The target was a DUF302 domain-containing protein from a Tissierellia bacterium.

Target sequence: MNIIYEKTTDKSVAQAIESVKAELKKREFGVLFELDMKAKLQEHDLELNGHAVIMDVCNPKQAQKVLNESLSVGYFLPCKIAVFSRDGKTTIGTLLPSELMEQMPGLDLKETAEAVEQVLRESVDAAANS

Starting nanobody, numbered sequentially along the chain: QVQLVESGGGLVQPGGSLRLSCAASGFTISAYDTYWVRQAPGKGPEWLSHMEGFSGSTKYTDSVKGRFTISRDNAKNTLYLQMNSLKPDDTAVYYCVAKSNWDEEEYYWGQGTQVTVSS

In silico complex, binder last:
Amino acid sequence: MNIIYEKTTDKSVAQAIESVKAELKKREFGVLFELDMKAKLQEHDLELNGHAVIMDVCNPKQAQKVLNESLSVGYFLPCKIAVFSRDGKTTIGTLLPSELMEQMPGLDLKETAEAVEQVLRESVDAAANS
Amino acid sequence: QVQLVESGGGLVQPGGSLRLSCAASGFTISAYDTYWVRQAPGKGPEWLSHMEGFSGSTKYTDSVKGRFTISRDNAKNTLYLQMNSLKPDDTAVYYCVAKSNWDEEEYYWGQGTQVTVSS
């Protein structure tokens, strides 16, 4: 069982991020928060070998729907798409929500999780292949 | 470039049927709230039917409930309106509309397709 979906790309980290944002917008998802982990560690005099940018991504109507059913879904939300780079290799990836939702018995969110998962897969694929 | 293009309008006799199509490009139709809206000459717009993004849940105004059916084909990125038991009062320009939930002022409209119900 693989809970990670990722693709490599020839794009720079900056180009990959812009592509991810554009592909998400086509699918009514947006970025709520962007964390540049290299920059963040440097603020604390710590170095990251490579680069990691983590984006919290969301469809607000789907978030409203699932949180209104159970606030505990907030332990999994928002979904993430990350862009990693090391040794000249850029990777775009995400964690698949359908596998995570199986850990929350009693919640009937399978259809929503699968729909969101398809958006995440499609956005990663399109962003990597441009 | 976000675009909606309606087709399938025409002249039809009372009691007849038409199927309207709305081809979407630049965005994923199944992710957006979508609507069919009509405007008859000299009248304001009438919002006929709604399909909710992702879930596909549908709602209809009373004037068309039971006669019109909204549907979509996600593989073709296309929204449909099946119109049955057409009446002269259904004569109008029909528009496909998609609404973003990120910006409540962001609506995308097609160009419209004319439906004329007449003997």

Every structure and binding effect described here was computed rather than measured.

The first design, Asp33Glu + Asn101Gly, was predicted to be severely damaging. In the starting nanobody, Asp33 of CDR1 formed a salt bridge with the target's Lys61, while Asn101 of CDR3 lay against that lysine and hydrogen-bonded through its backbone to target Glu28. The variant had no reliable binding pose, so neither change could be singled out, and the starting nanobody remained the incumbent.

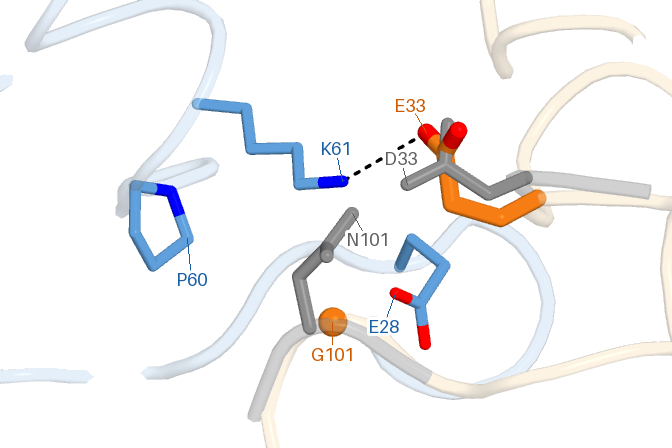
Asp33Glu + Asn101Gly near target Glu28, Pro60 and Lys61, with old side chains in gray, new ones in orange and target residues in blue. These views use one predicted model apiece and draw its polar contacts as dashes; only those that persist from model to model count as bonds in the text.

Ser55Gly + Asn101Gly was predicted to impair binding. Ser55, in CDR2, had no lasting contact to lose, yet the pose again became uncertain. Glycine removes a side chain and loosens the backbone, which may have mattered at either position.

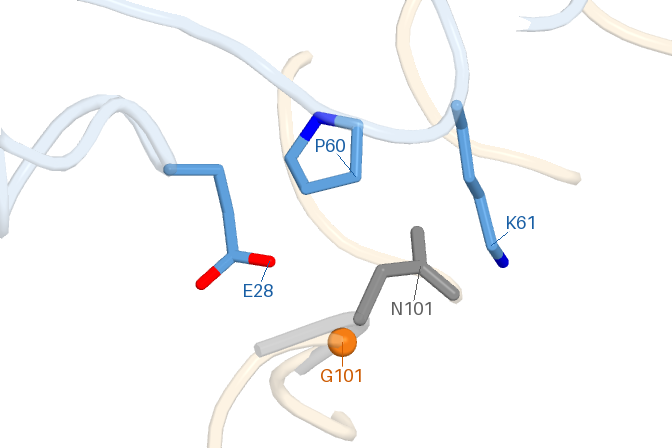
Asn101Gly beside target Glu28, Pro60 and Lys61.

On its own, Asn101Tyr was predicted to be harmless, though no improvement, and it was not kept. Tyrosine preserved the backbone hydrogen bond to target Glu28 and the packing against Lys61. The position evidently had room for a larger side chain.

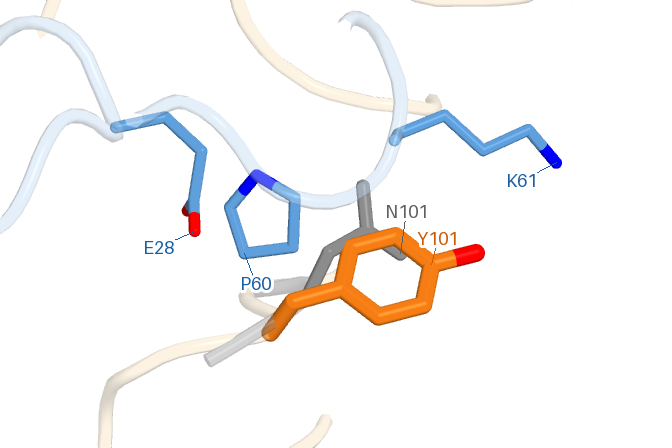
Asn101Tyr beside target Glu28, Pro60 and Lys61.

Tyr32Lys came out far behind in the prediction. The CDR1 tyrosine had hydrogen-bonded to the backbone of target Lys25 and rested against Glu28, whereas the lysine variant found no dependable pose. A flexible cation was probably a poor substitute for a flat ring, especially near the target's basic stretch of Lys25, Lys26 and Arg27.

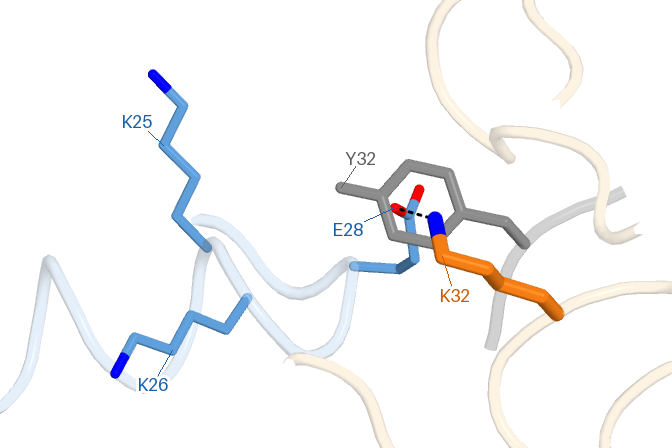
Tyr32Lys with target Lys25, Lys26 and Glu28.

The design carrying Asp33Trp + Ser55Glu was expected to be a weaker binder. It replaced the acidic partner of target Lys61 with a bulky ring and added a charge to CDR2. With no trustworthy pose to inspect, the effects could not be separated.

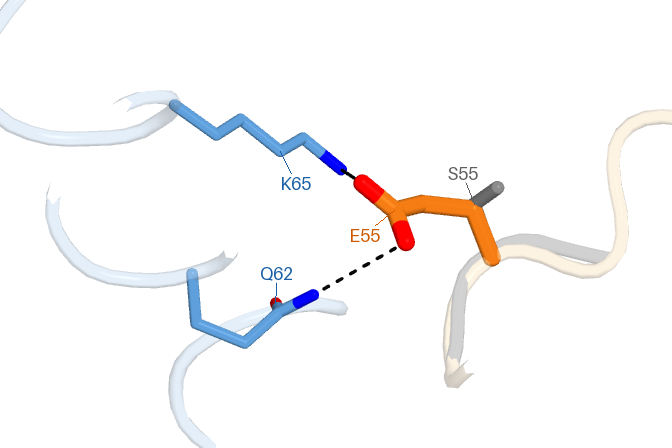
Ser55Glu near target Gln62 and Lys65.

Tyr32Trp + Asn101Arg was predicted to improve binding greatly and became the incumbent. Trp32 retained the hydrogen bond to the target's Lys25 backbone and the contact with Glu28, and its broader ring also packed against Lys25. Arg101 kept the backbone bond to Glu28 and leaned on Lys61, despite their like charges. Elsewhere in the binder, Thr28 gained a hydrogen bond to the backbone of target Lys26 and Trp102 reached Lys25, while Phe27 drew away from Lys26 and Phe54 from Val119. Fuller packing around Lys25 was a plausible source of the gain, but neither change was tested alone.

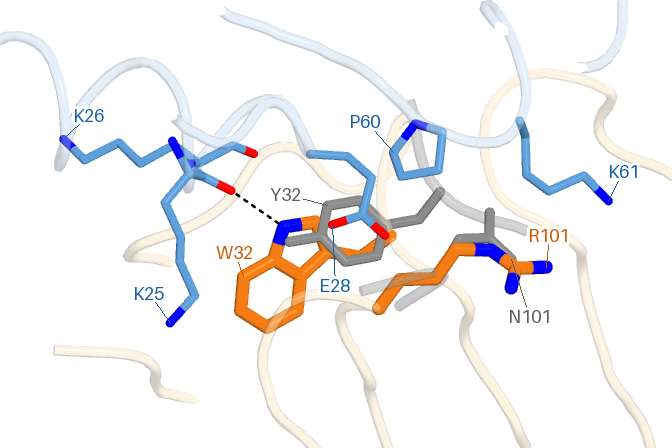
Tyr32Trp + Asn101Arg with target Lys25, Lys26, Glu28, Pro60 and Lys61.

Trp102Thr was predicted to be highly harmful. This CDR3 tryptophan had spread across target Lys25, Glu28, Phe29, Gly30, Leu32 and Pro60, and hydrogen-bonded to the Glu28 backbone. Threonine is too small to cover such a surface, and the loss of a credible pose suggested that the indole ring served as an anchor.

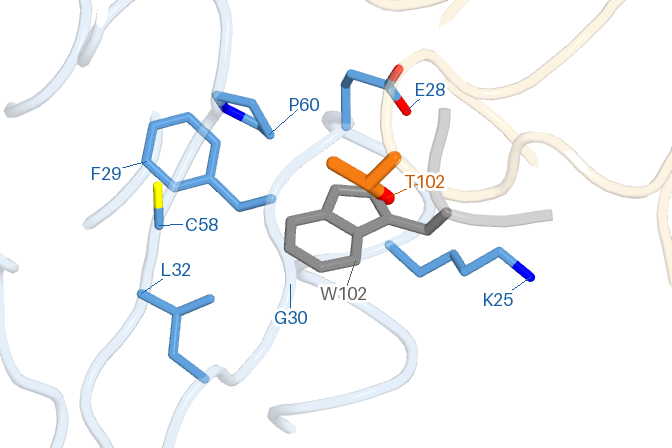
Trp102Thr, laid onto the earlier design's pose, with target Lys25, Glu28, Phe29, Gly30, Leu32, Cys58 and Pro60.

With Gly26Tyr + Trp102Lys, the prediction put the nanobody far behind the incumbent. The binder's Gly26 had only grazed target Lys26, whereas position 102 again lost its ring, this time to a charged chain ill suited to a largely nonpolar patch. No convincing pose emerged. Losing the tryptophan could have been enough, though Tyr26 may have contributed.

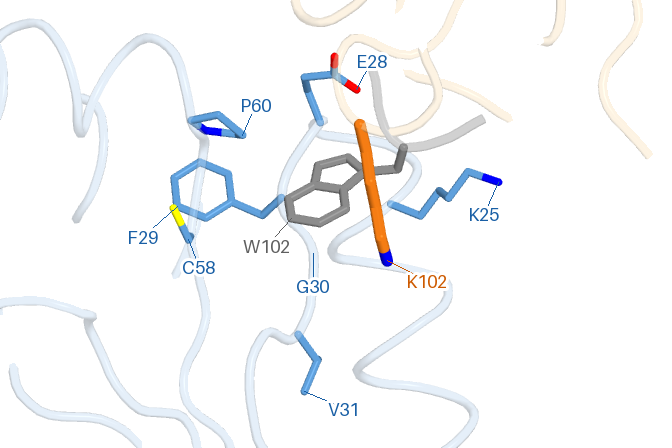
Trp102Lys, laid onto the earlier design's pose, with target Lys25, Glu28, Phe29, Gly30, Val31, Cys58 and Pro60.

Phe54Tyr was predicted to be advantageous and was carried forward. In the incumbent, this CDR2 phenylalanine had packed against target Glu28 and Asn59. Tyrosine exchanged those contacts for a hydrogen bond to the backbone of Arg27, suggesting that its hydroxyl had found a useful partner in this setting.

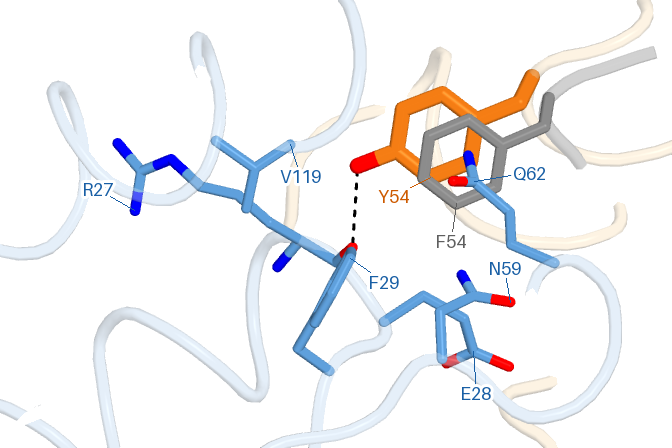
Phe54Tyr among target Arg27, Glu28, Phe29, Asn59, Gln62 and Val119.

Tyr54Ala was then predicted to impair binding. Alanine lost the bond to target Arg27 and made no persistent contact of its own, and the binder's Trp102 slipped off Lys25. Position 54 seemed to need a side chain large enough to reach the target.

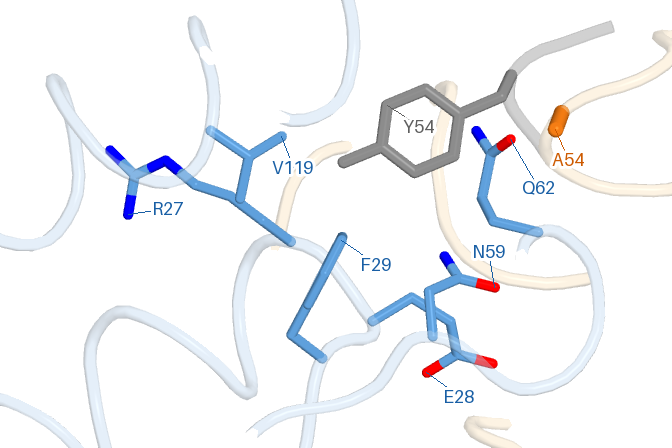
Tyr54Ala among target Arg27, Glu28, Phe29, Asn59, Gln62 and Val119.

Phe27Asp + Thr28Gln was expected to give a much weaker binder. The nanobody's Thr28 had hydrogen-bonded to the main chain of target Lys26, which Phe27 only brushed. The variant could not be placed with confidence. Phenylalanine at this position often supports the fold of CDR1, so aspartate may have unsettled the loop, although the paired changes left this unproven.

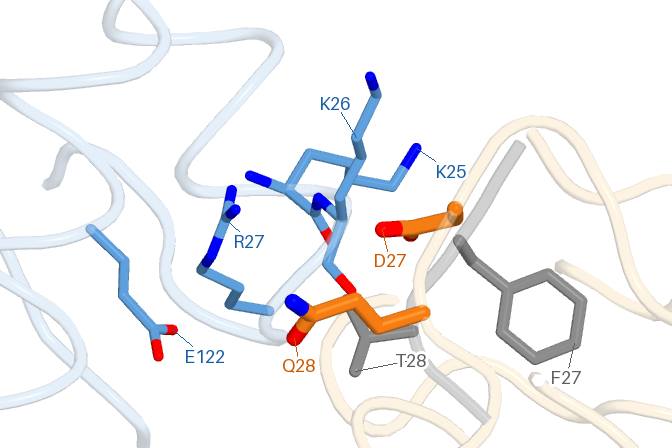
Phe27Asp + Thr28Gln, laid onto the earlier design's pose, with target Lys25, Lys26, Arg27 and Glu122.

Ala31Tyr was predicted to be tolerated without benefit, and the incumbent stood. Like alanine, the CDR1 tyrosine packed against target Arg27, but it also reached Val119 and hydrogen-bonded to Glu122. The binder's Tyr54 gained contact with Val119 as well. The contacts did not explain why this larger interface brought no gain.

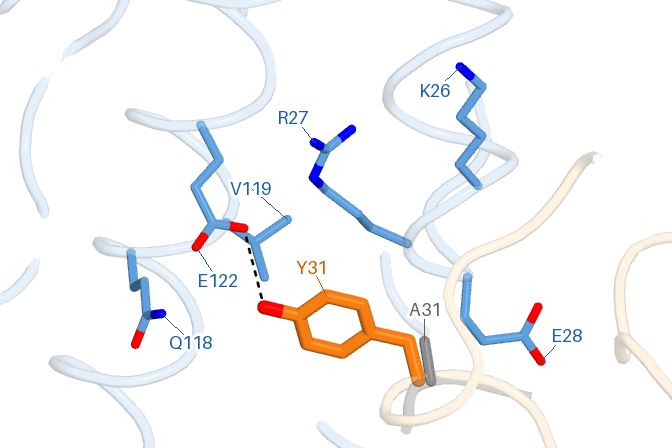
Ala31Tyr with target Lys26, Arg27, Glu28, Gln118, Val119 and Glu122.

Arg101Ser + Asp103Glu was predicted to be very damaging. Ser101 kept the backbone bond to target Glu28 and added another hydrogen bond to it, but no longer touched Lys61. Glu103 preserved the salt bridge that Asp103 had made with target Lys25 and packed against that lysine, while Trp102 lost its own contact there. Removing the like charge beside Lys61 thus did not rescue the design. Lost packing may have contributed, but the contacts hardly accounted for so large a drop.

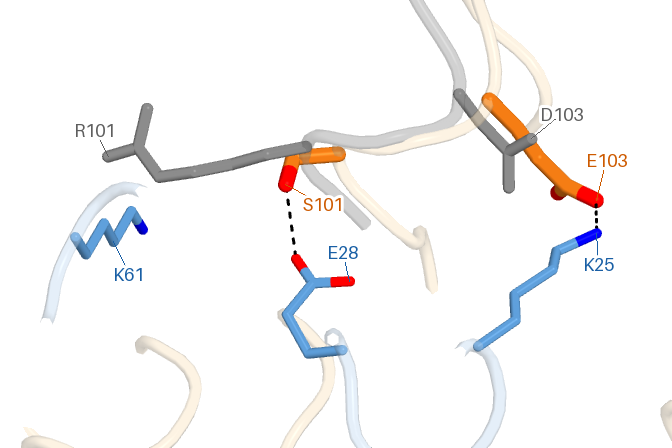
Arg101Ser + Asp103Glu with target Lys25, Glu28 and Lys61.

Ser100Thr came out level in the prediction and was not adopted. Either hydroxyl side chain at this CDR3 position hydrogen-bonded to target Glu28. The binder's Trp102 again lost touch with Lys25, this time at no evident cost, so that contact alone was unlikely to explain the earlier setbacks.

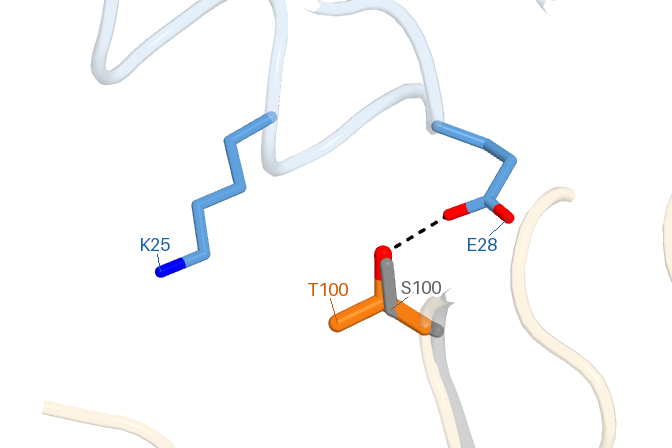
Ser100Thr with target Lys25 and Glu28.

Trp32Phe + Arg101Gln was predicted to be harmful. Phenylalanine, which has no hydrogen-bond donor on its ring, kept only the packing on target Glu28, giving up the tryptophan's bonds to the Lys25 and Lys26 backbone and its packing on Lys25. Gln101 added hydrogen bonds to Glu28, Asn59 and the Lys61 backbone. The salt bridge to Lys61 passed from the binder's Glu52 to Asp33, and both Asp103 and Trp102 let go of Lys25. The new polar contacts apparently failed to offset the weakened hold around Lys25, although neither change could be blamed alone.

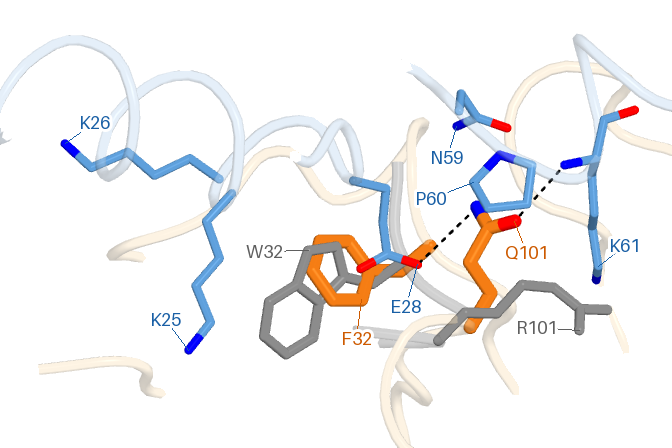
Trp32Phe + Arg101Gln with target Lys25, Lys26, Glu28, Asn59, Pro60 and Lys61.

Thr28Ile + Ala31Tyr came out ahead in the prediction and replaced the incumbent. Ile28 gave up threonine's extra hydrogen bond but kept the backbone-to-backbone bond with target Lys26, and it packed against Lys26 and Arg27, whose long aliphatic stems suit a nonpolar neighbor. Tyr31 again reached Val119 and Glu122, and Tyr54 again touched Val119. Since Ala31Tyr alone had been neutral, the gain probably came from isoleucine, by itself or together with the tyrosine.

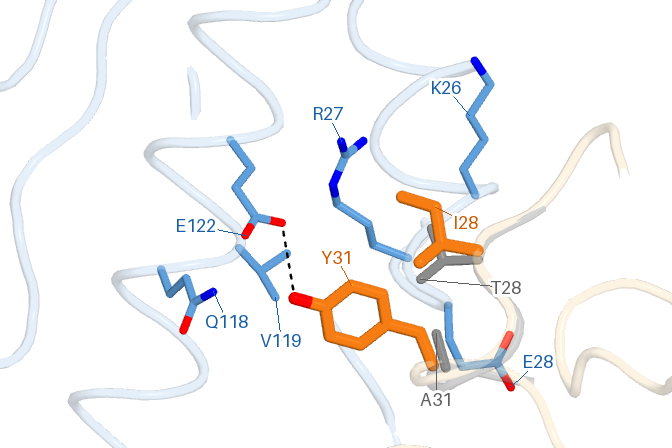
Thr28Ile + Ala31Tyr with target Lys26, Arg27, Glu28, Gln118, Val119 and Glu122.

Phe27Asn + Tyr31Thr was predicted to impair binding severely. It removed the ring that spanned target Arg27, Val119 and Glu122, along with a phenylalanine that scarcely met the target, and left no reliable pose. A small residue had served at position 31 before, so suspicion again fell on the loss of Phe27's support for the loop, though threonine could not be cleared.

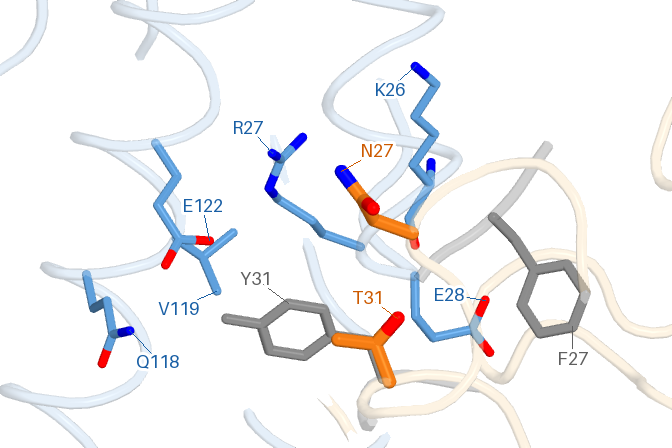
Phe27Asn + Tyr31Thr, laid onto the earlier design's pose, with target Lys26, Arg27, Glu28, Gln118, Val119 and Glu122.

Ile28Leu + Tyr54Phe was predicted to make no appreciable difference, leaving the incumbent in place. Leu28 maintained the backbone bond to target Lys26 and the packing on Arg27, but no longer packed on Lys26. Phe54 traded the hydrogen bond to Arg27 for packing against Phe29, Asn59 and Gln62, while still touching Val119. In this setting the hydroxyl appeared dispensable, perhaps because packing compensated.

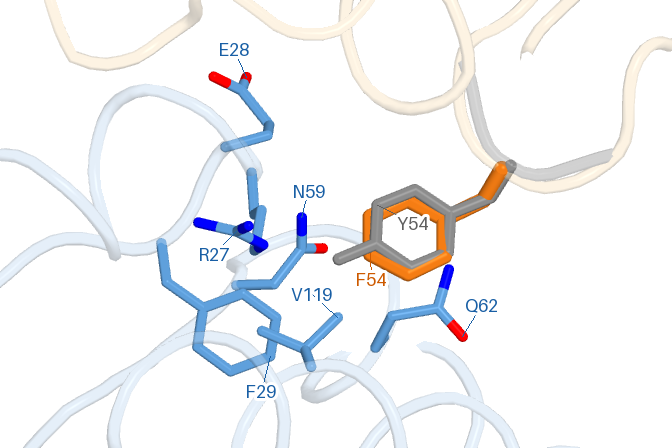
Tyr54Phe among target Arg27, Glu28, Phe29, Asn59, Gln62 and Val119.

The best design overall carried Thr28Ile + Ala31Tyr + Tyr32Trp + Phe54Tyr + Asn101Arg. It had a confidently modelled interface and was expected to be a far stronger binder than the starting nanobody.

Final sequence: QVQLVESGGGLVQPGGSLRLSCAASGFIISYWDTYWVRQAPGKGPEWLSHMEGYSGSTKYTDSVKGRFTISRDNAKNTLYLQMNSLKPDDTAVYYCVAKSRWDEEEYYWGQGTQVTVSS

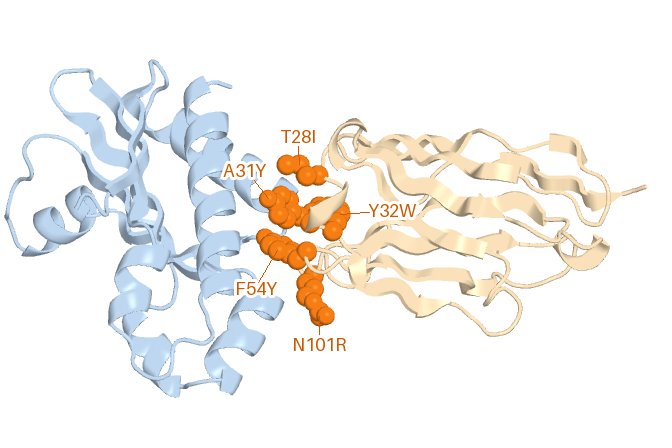
The final complex, with the target in pale blue, the binder in pale orange and the side chains that differ from the start as orange spheres.

The predictions favored a binder that covered the target from Lys25 to Gly30 with large rings and hydrogen-bonded to the exposed backbone there. Binder Trp102 appeared to be the anchor, extending onto target Leu32, Cys58 and Pro60, while Trp32 held the backbone of Lys25 and Lys26. Around these, the preferred binder had a branched nonpolar residue at 28 against target Arg27, an aromatic ring at 54, and a small hydroxyl side chain at 100 for target Glu28. Tyr31 extended the interface to Val119 and Glu122 but offered no gain alone. Position 101 bonded to Glu28 through its backbone, with arginine in the best design, and the acidic Glu52 and Asp103 paired with target Lys61 and Lys25.

The predictions argued against replacing Trp102, placing lysine at 32 or shrinking 54 to alanine. Less certainly, because these changes came only in pairs, they disfavored polar substitutes for Phe27, replacements for Asp33, and glycine or serine at 101.